Student: The target is a DUF427 domain-containing protein from Trichosporonaceae: MLNKPGDIDIRPSKVHVQVYSQRGALLADSSSPVELDEFRCPTRYYLPRDDVKWDQLEKTDTVTKCPYKGTCDLYWAAKDDELAKPIAWEYADPLPAVDAIKGRVAFWNEQVKLLIDGVEWRKGNEQSHKGQK

The starting design is a 63-residue minibinder: PTLAEIERVVKENRKNIPGFAPDEPLDVEPLYYEGDKAFVVLESEEGLEQVIEVEGNEVWYLQ

In silico complex, binder last:
Amino acid sequence: MLNKPGDIDIRPSKVHVQVYSQRGALLADSSSPVELDEFRCPTRYYLPRDDVKWDQLEKTDTVTKCPYKGTCDLYWAAKDDELAKPIAWEYADPLPAVDAIKGRVAFWNEQVKLLIDGVEWRKGNEQSHKGQK
Amino acid sequence: PTLAEIERVVKENRKNIPGFAPDEPLDVEPLYYEGDKAFVVLESEEGLEQVIEVEGNEVWYLQ
Repeated sequence: MLNKPGDIDIRPSKVHVQVYSQRGALLADSSSPVELDEFRCPTRYYLPRDDVKWDQLEKTDTVTKCPYKGTCDLYWAAKDDELAKPIAWEYADPLPAVDAIKGRVAFWNEQVKLLIDGVEWRKGNEQSHKGQK
Repeated sequence: PTLAEIERVVKENRKNIPGFAPDEPLDVEPLYYEGDKAFVVLESEEGLEQVIEVEGNEVWYLQ
């Protein structure tokens, strides 16, 4: 149960994940996500780099630190976003407890159009794809 | 830390809190404290939530 910061659940999955920018560009298309649940966060879908449409993304200079996942210095924005807001990230060297996300790209569900098995993800409805509703 | 101190640290570290537009208003809600740390939910007007940990003048991220 995810009751506090640092409670993390990671599982491989076969759900089909499609990610579109807010302006409709395809950013990623994968059936090989690793799902990560973290305290007070929606499920994040960590996708193989090969399933990401890199020609639609541009690197940003954002850096974050997480006490449970490590330092993240790989952040990406959609090229069609005039504000270049970071919407995707990759942990190149995560802490050992979350090694399963190493080298995978995740997107903020809220900042993209995210389809899970063809169903658009909406805030407050994230548990529909976890089987615990 | 007090709410005012948390709000100051969030403002000072805004460029390192991704997922939000640079100037968009954020609601700041402390969840609980553990020693010198505060665990805080930031929420945009659109309902985007980020959980951070504030300790001293630093922020730490959960995503």

How do they meet?

Tutor: The structures and binding effects are all predictions and may be mistaken. The binder's fourth strand pairs with the target, backbone to backbone, through binder Y61 and target K65. Binder E58 forms a salt bridge with that lysine, and W60 lies against it. At the binder's tail, L62 meets target P5, E38 and Y68, while Q63 sits among target Y75, W89, Y91 and W108. A binder loop carrying P18 and G19 reaches target T62, T64, W108 and Q111, and the third strand faces target R40, E110 and K123. Each variant is compared with the template, meaning the best design so far.

Student: What's the verdict on G19M?

Tutor: Favourable: predicted binding improves. This loop position keeps its backbone hydrogen bond to target Q111, and methionine adds packing against target W108. Covering that aromatic surface, which glycine has no side chain to reach, probably explains the gain. M19 joins the template.

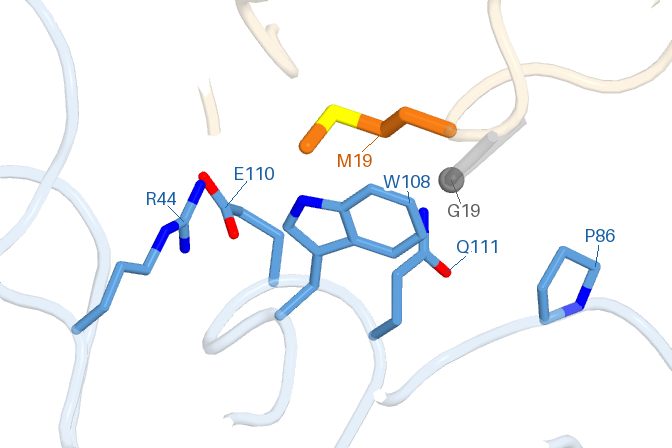
G19M near target W108, E110 and Q111, with the old side chain gray, the new one orange and target residues blue. In every panel, a dashed line is a polar contact in that particular model; some don't hold up in repeat predictions, and the text doesn't count them.

Student: Does G47A compromise binding relative to the template?

Tutor: Yes, the prediction is far worse. In the third strand, G47 makes a backbone hydrogen bond to target K123. The alanine variant cannot be placed reliably on the target, so there are no new contacts to explain the loss.

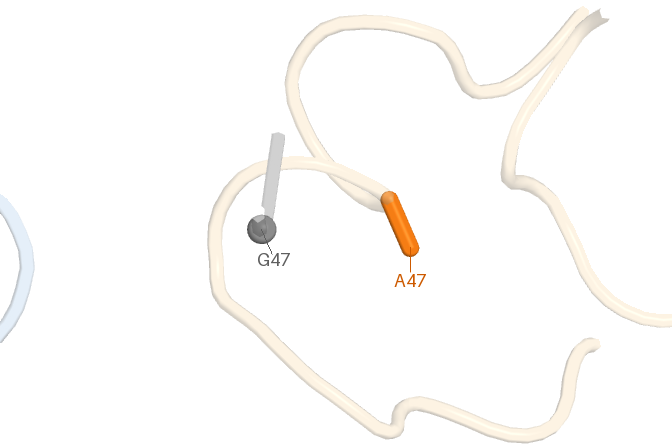
G47A, with the variant laid onto the template's pose.

Student: Is binding preserved with P18W and M19Y?

Tutor: No, it's predicted to fall. Binder W18 keeps target T62 and T64 and reaches V63 and P86, but leaves W108. Binder Y19 still touches target W108, trading the backbone bond to Q111 for a hydrogen bond to E110. Two bulky rings may fit this loop poorly, though neither can be blamed alone.

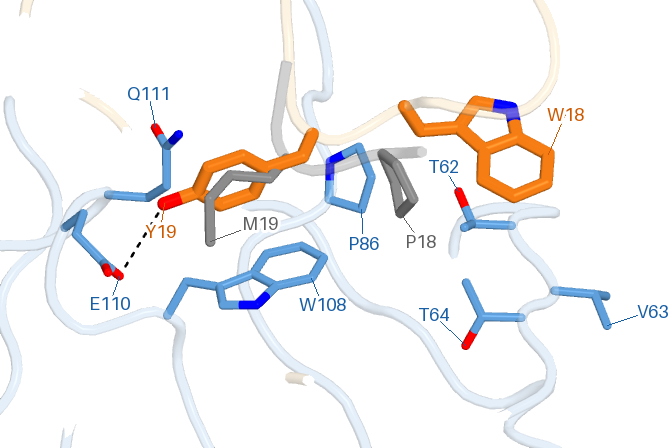
P18W and M19Y beside target T62, T64, W108 and E110.

Student: What's the verdict on P18M with Y61S?

Tutor: Neutral, with expected binding about the same. Serine keeps the strand pairing with target K65 but loses tyrosine's packing on T64 and W108. Binder M18 gives up target T62 and picks up Y75 and P86. The effects could cancel, or both could be small. The template stays.

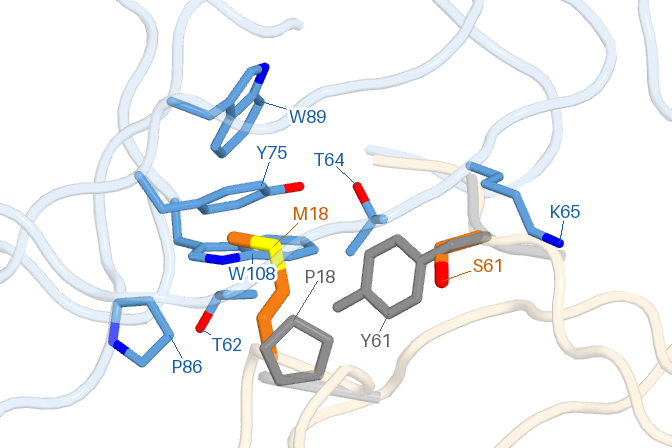
P18M and Y61S with target T64, K65, Y75 and W108.

Student: Does L48Y compromise binding?

Tutor: No, it roughly matches the template in the prediction. The third-strand leucine rests against target E110, and tyrosine touches K123 as well. The extra reach brings no clear benefit, so L48 remains.

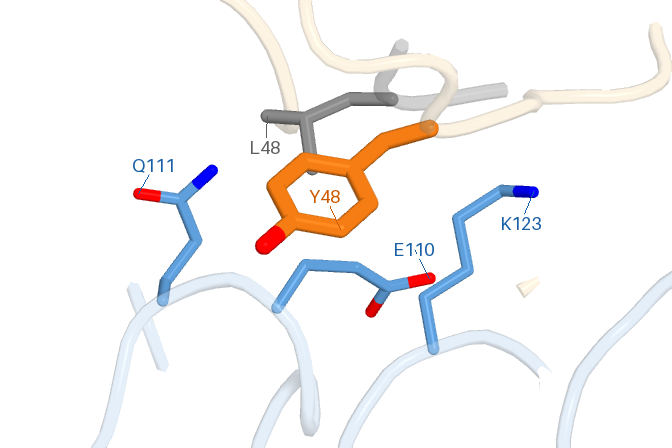
L48Y near target E110, Q111 and K123.

Student: Is binding preserved in the G47Y, Q63M variant?

Tutor: No, computed binding is reduced. Binder Y47 retains the backbone bond to target K123, so that contact doesn't require glycine. Binder M63 packs among the target's aromatic rings but loses glutamine's hydrogen bonds to Y75 and Y91. That is a plausible cause, although the edits aren't separated.

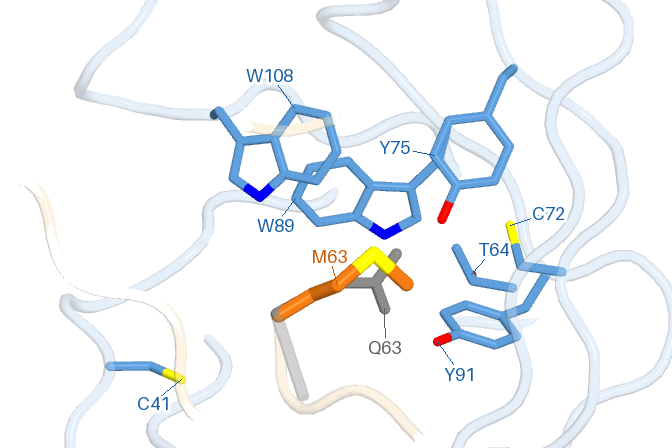
Q63M among target Y75, W89, Y91 and W108.

Student: What's the verdict on V51S?

Tutor: Neutral: modelled binding hardly changes. Valine in the third strand leans on target R40, whereas serine only grazes it. That packing seems dispensable, but the template keeps V51.

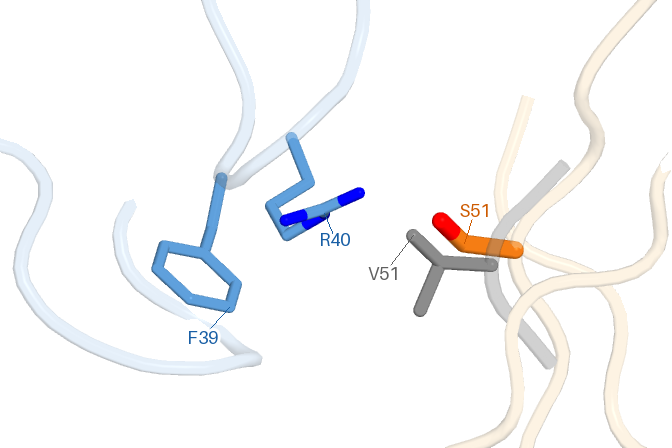
V51S beside target F39 and R40.

Student: Do V41K and Q63M compromise binding?

Tutor: Yes, they're predicted to weaken it. Binder V41, in the second strand, just brushes target R40, and lysine finds no lasting partner. Binder M63 again lacks the hydrogen bonds to target Y75 and Y91. Two losses sharing Q63M suggest that those tyrosines favour a polar partner, though a lysine near target R40 could also cost something.

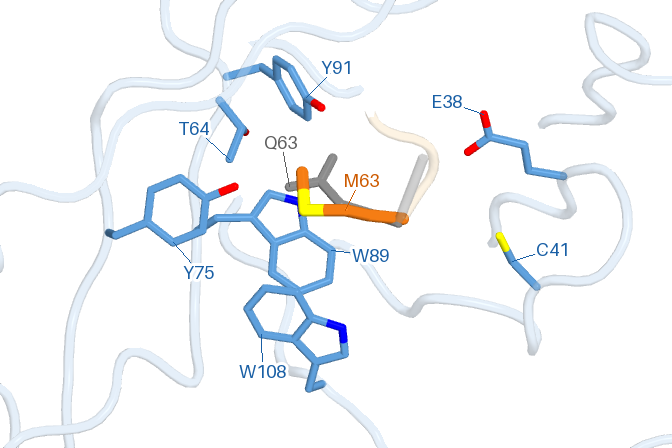
Q63M with target T64, Y75, Y91 and W108.

Student: Is binding preserved with Y61I?

Tutor: Preserved and greatly improved, by prediction. Isoleucine keeps the backbone pairing with target K65 and the packing on T64, while dropping the W108 contact. Elsewhere, binder N16 gains a hydrogen bond to the backbone of target V63, and binder W60 and L62 gain packing on target C66 and P5, respectively. A beta-branched side chain suits a strand and may seat this one better. I61 enters the template.

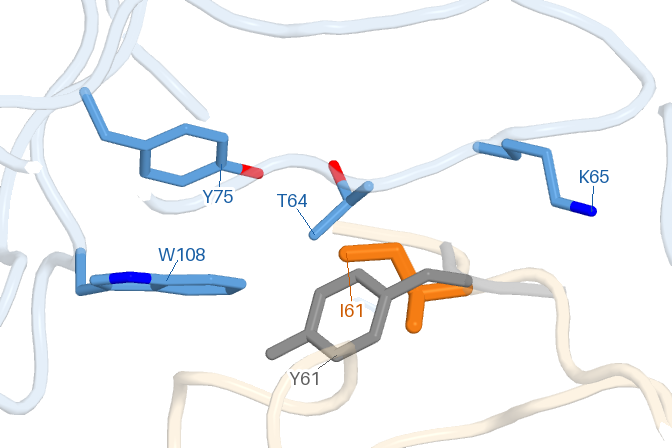
Y61I near target T64, K65, Y75 and W108.

Student: What's the verdict on E24D?

Tutor: Neutral, with predicted binding essentially unchanged. Neither acid holds a contact with the target from this loop, so the shorter side chain probably matters little. E24 stays.

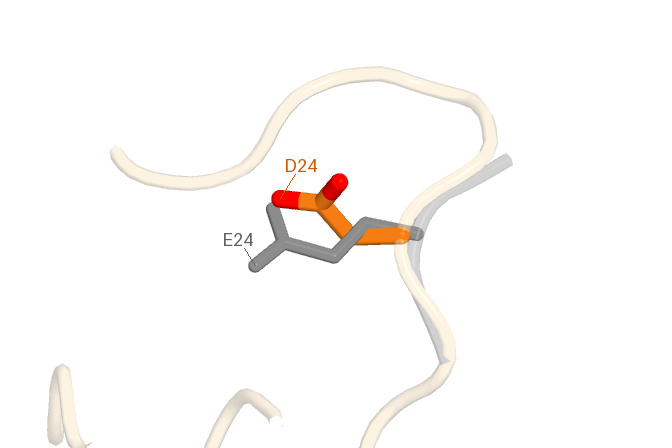
E24D, with no target residue close enough to be drawn.

Student: Does V41L compromise binding?

Tutor: No, it's computed to be about level. Like valine, leucine scarcely reaches target R40. Binder E49 switches its salt bridge from target R40 to K123, but there is no net advantage, and the template is unchanged.

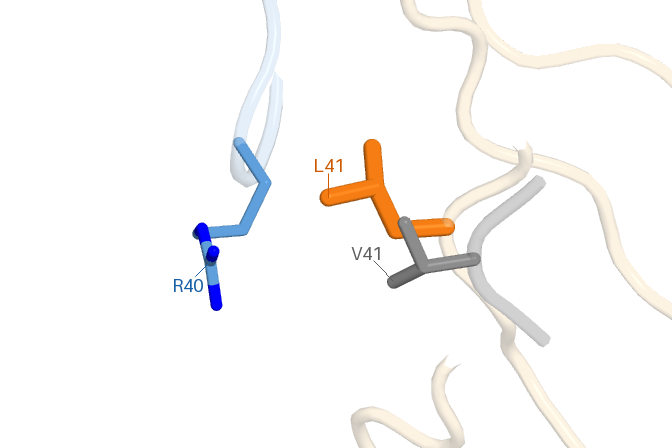
V41L beside target R40.

Student: Is binding preserved with L62K and Q63E?

Tutor: No, predicted binding drops sharply. Binder K62 keeps target E38 and Y68 but loses leucine's packing on target P5 and F39. Binder E63 retains the hydrogen bonds to target Y75 and Y91 and even adds a salt bridge to K69. Lost packing and the cost of drawing two charges out of water may outweigh that bridge.

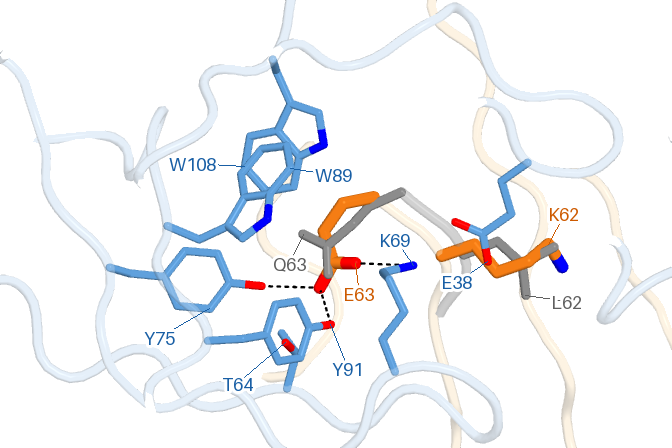
L62K and Q63E with target E38, K69, Y75 and Y91.

Student: What's the verdict on I61N with Q63W?

Tutor: Very unfavourable, with much weaker binding expected. Asparagine keeps the backbone pairing but no longer packs against target T64. Tryptophan still bonds to target Y75, yet loses the hydrogen bond to Y91 and the backbone bonds to E38 and R44. Both strand and tail give something up, so either edit could be responsible.

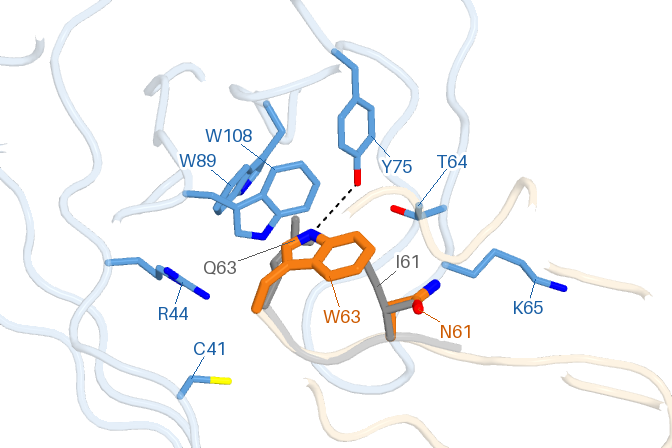
I61N and Q63W near target R44, T64, K65 and Y75.

Student: Does L31H compromise binding?

Tutor: Yes, modelled binding weakens. This first-strand leucine lightly touches target F39 and R40, and histidine makes a hydrogen bond to R40. Meanwhile, binder M19 loses its backbone bond to target Q111, and binder L62 leaves target P5. The new bond may come at the expense of the fit elsewhere.

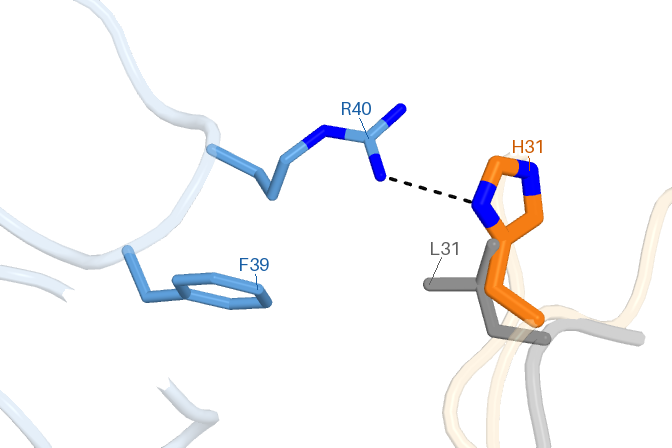
L31H beside target F39 and R40.

Student: Is binding preserved with P18L and L62K?

Tutor: No, it's predicted to be greatly reduced. Binder L18 holds target T62 and W108 but loses proline's contacts with T64, Y75 and P86. Binder K62 forms a salt bridge with target E38 while losing target P5, F39 and Y68. Thinner packing at both loop and tail is the likely cost.

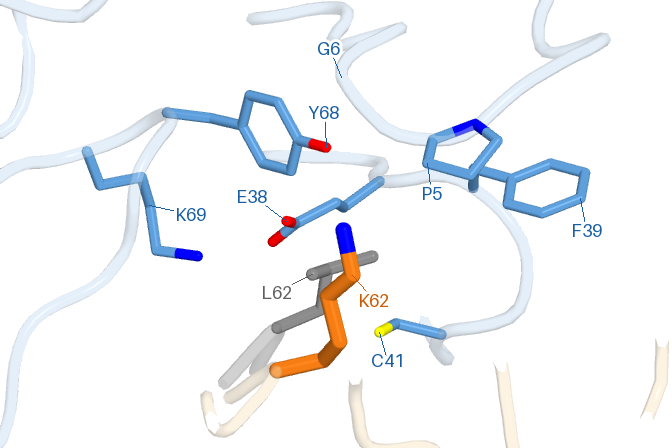
L62K with target P5, E38, F39 and Y68.

Student: What's the verdict on V41L with E53M?

Tutor: Favourable: computed binding improves. Binder L41 still only skims target R40. In the third strand, E53 touches and hydrogen-bonds to target Y68, whereas methionine lies against target P67. Since V41L alone is neutral on this template, E53M probably drives the gain, perhaps by giving the proline ring a nonpolar partner. The two edits could also cooperate, and both are carried forward.

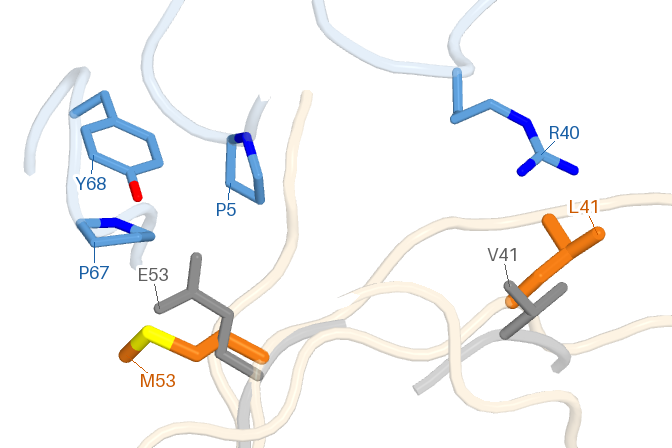
V41L and E53M near target R40, P67 and Y68.

Student: Does L62K alone compromise binding relative to this template?

Tutor: Yes, predicted binding is weaker. Leucine sits against target E38, P67 and Y68. Lysine gains a salt bridge to target E38, a hydrogen bond to the P5 backbone and contact with C41, but leaves P67 and Y68. With the edit isolated, nonpolar packing appears more valuable here than the added polar bonds.

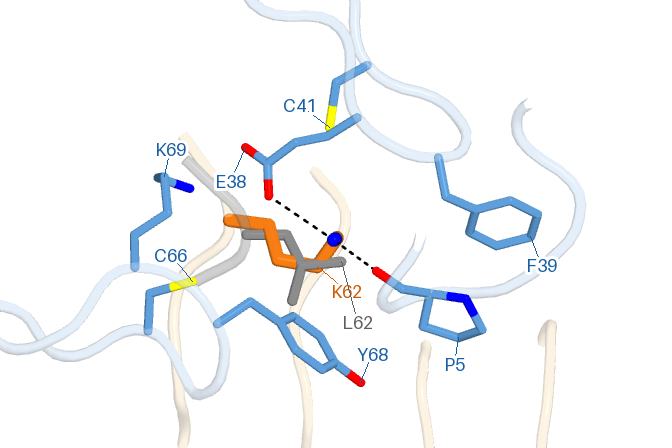
L62K among target P5, E38, C41 and Y68.

Student: Which design comes out best overall?

Tutor: The one carrying G19M, V41L, E53M and Y61I: PTLAEIERVVKENRKNIPMFAPDEPLDVEPLYYEGDKAFVLLESEEGLEQVIMVEGNEVWILQ

Its predicted binding is far better than the starting design's, and its interface is modelled with confidence.

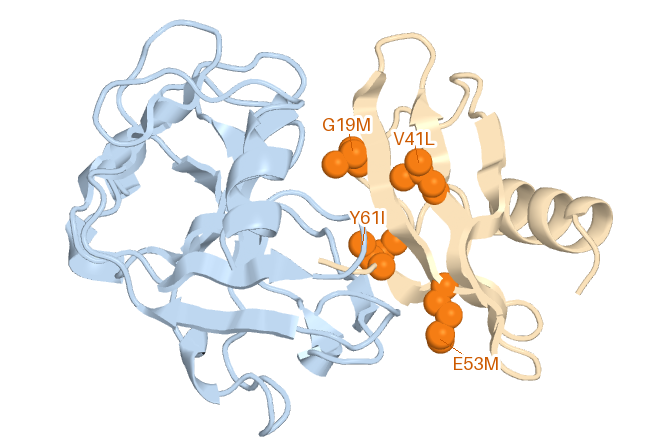
The whole final complex, with the target pale blue, the binder pale orange and side chains that differ from the start as orange spheres.

Student: What does this target want from a binder?

Tutor: The predictions favour a strand paired with target K65, with isoleucine at binder position 61 against target T64. Binder E58 and W60 flank that pairing, though neither is varied. Around it, they favour nonpolar side chains: M19 on target W108, L62 on target P67 and Y68, and probably M53 on target P67. At binder position 63, glutamine looks best, offering an uncharged hydrogen-bonding group among the target's aromatic rings, although its replacements all come paired with other edits.

The predictions also support keeping binder P18 and G47, while positions 24, 41, 48 and 51 each tolerate a substitution. They disfavour lysine at 62, alanine at 47, histidine at 31 and large rings at 18 and 19 together. On this surface, an extra salt bridge or hydrogen bond seems a poor trade when it costs existing packing.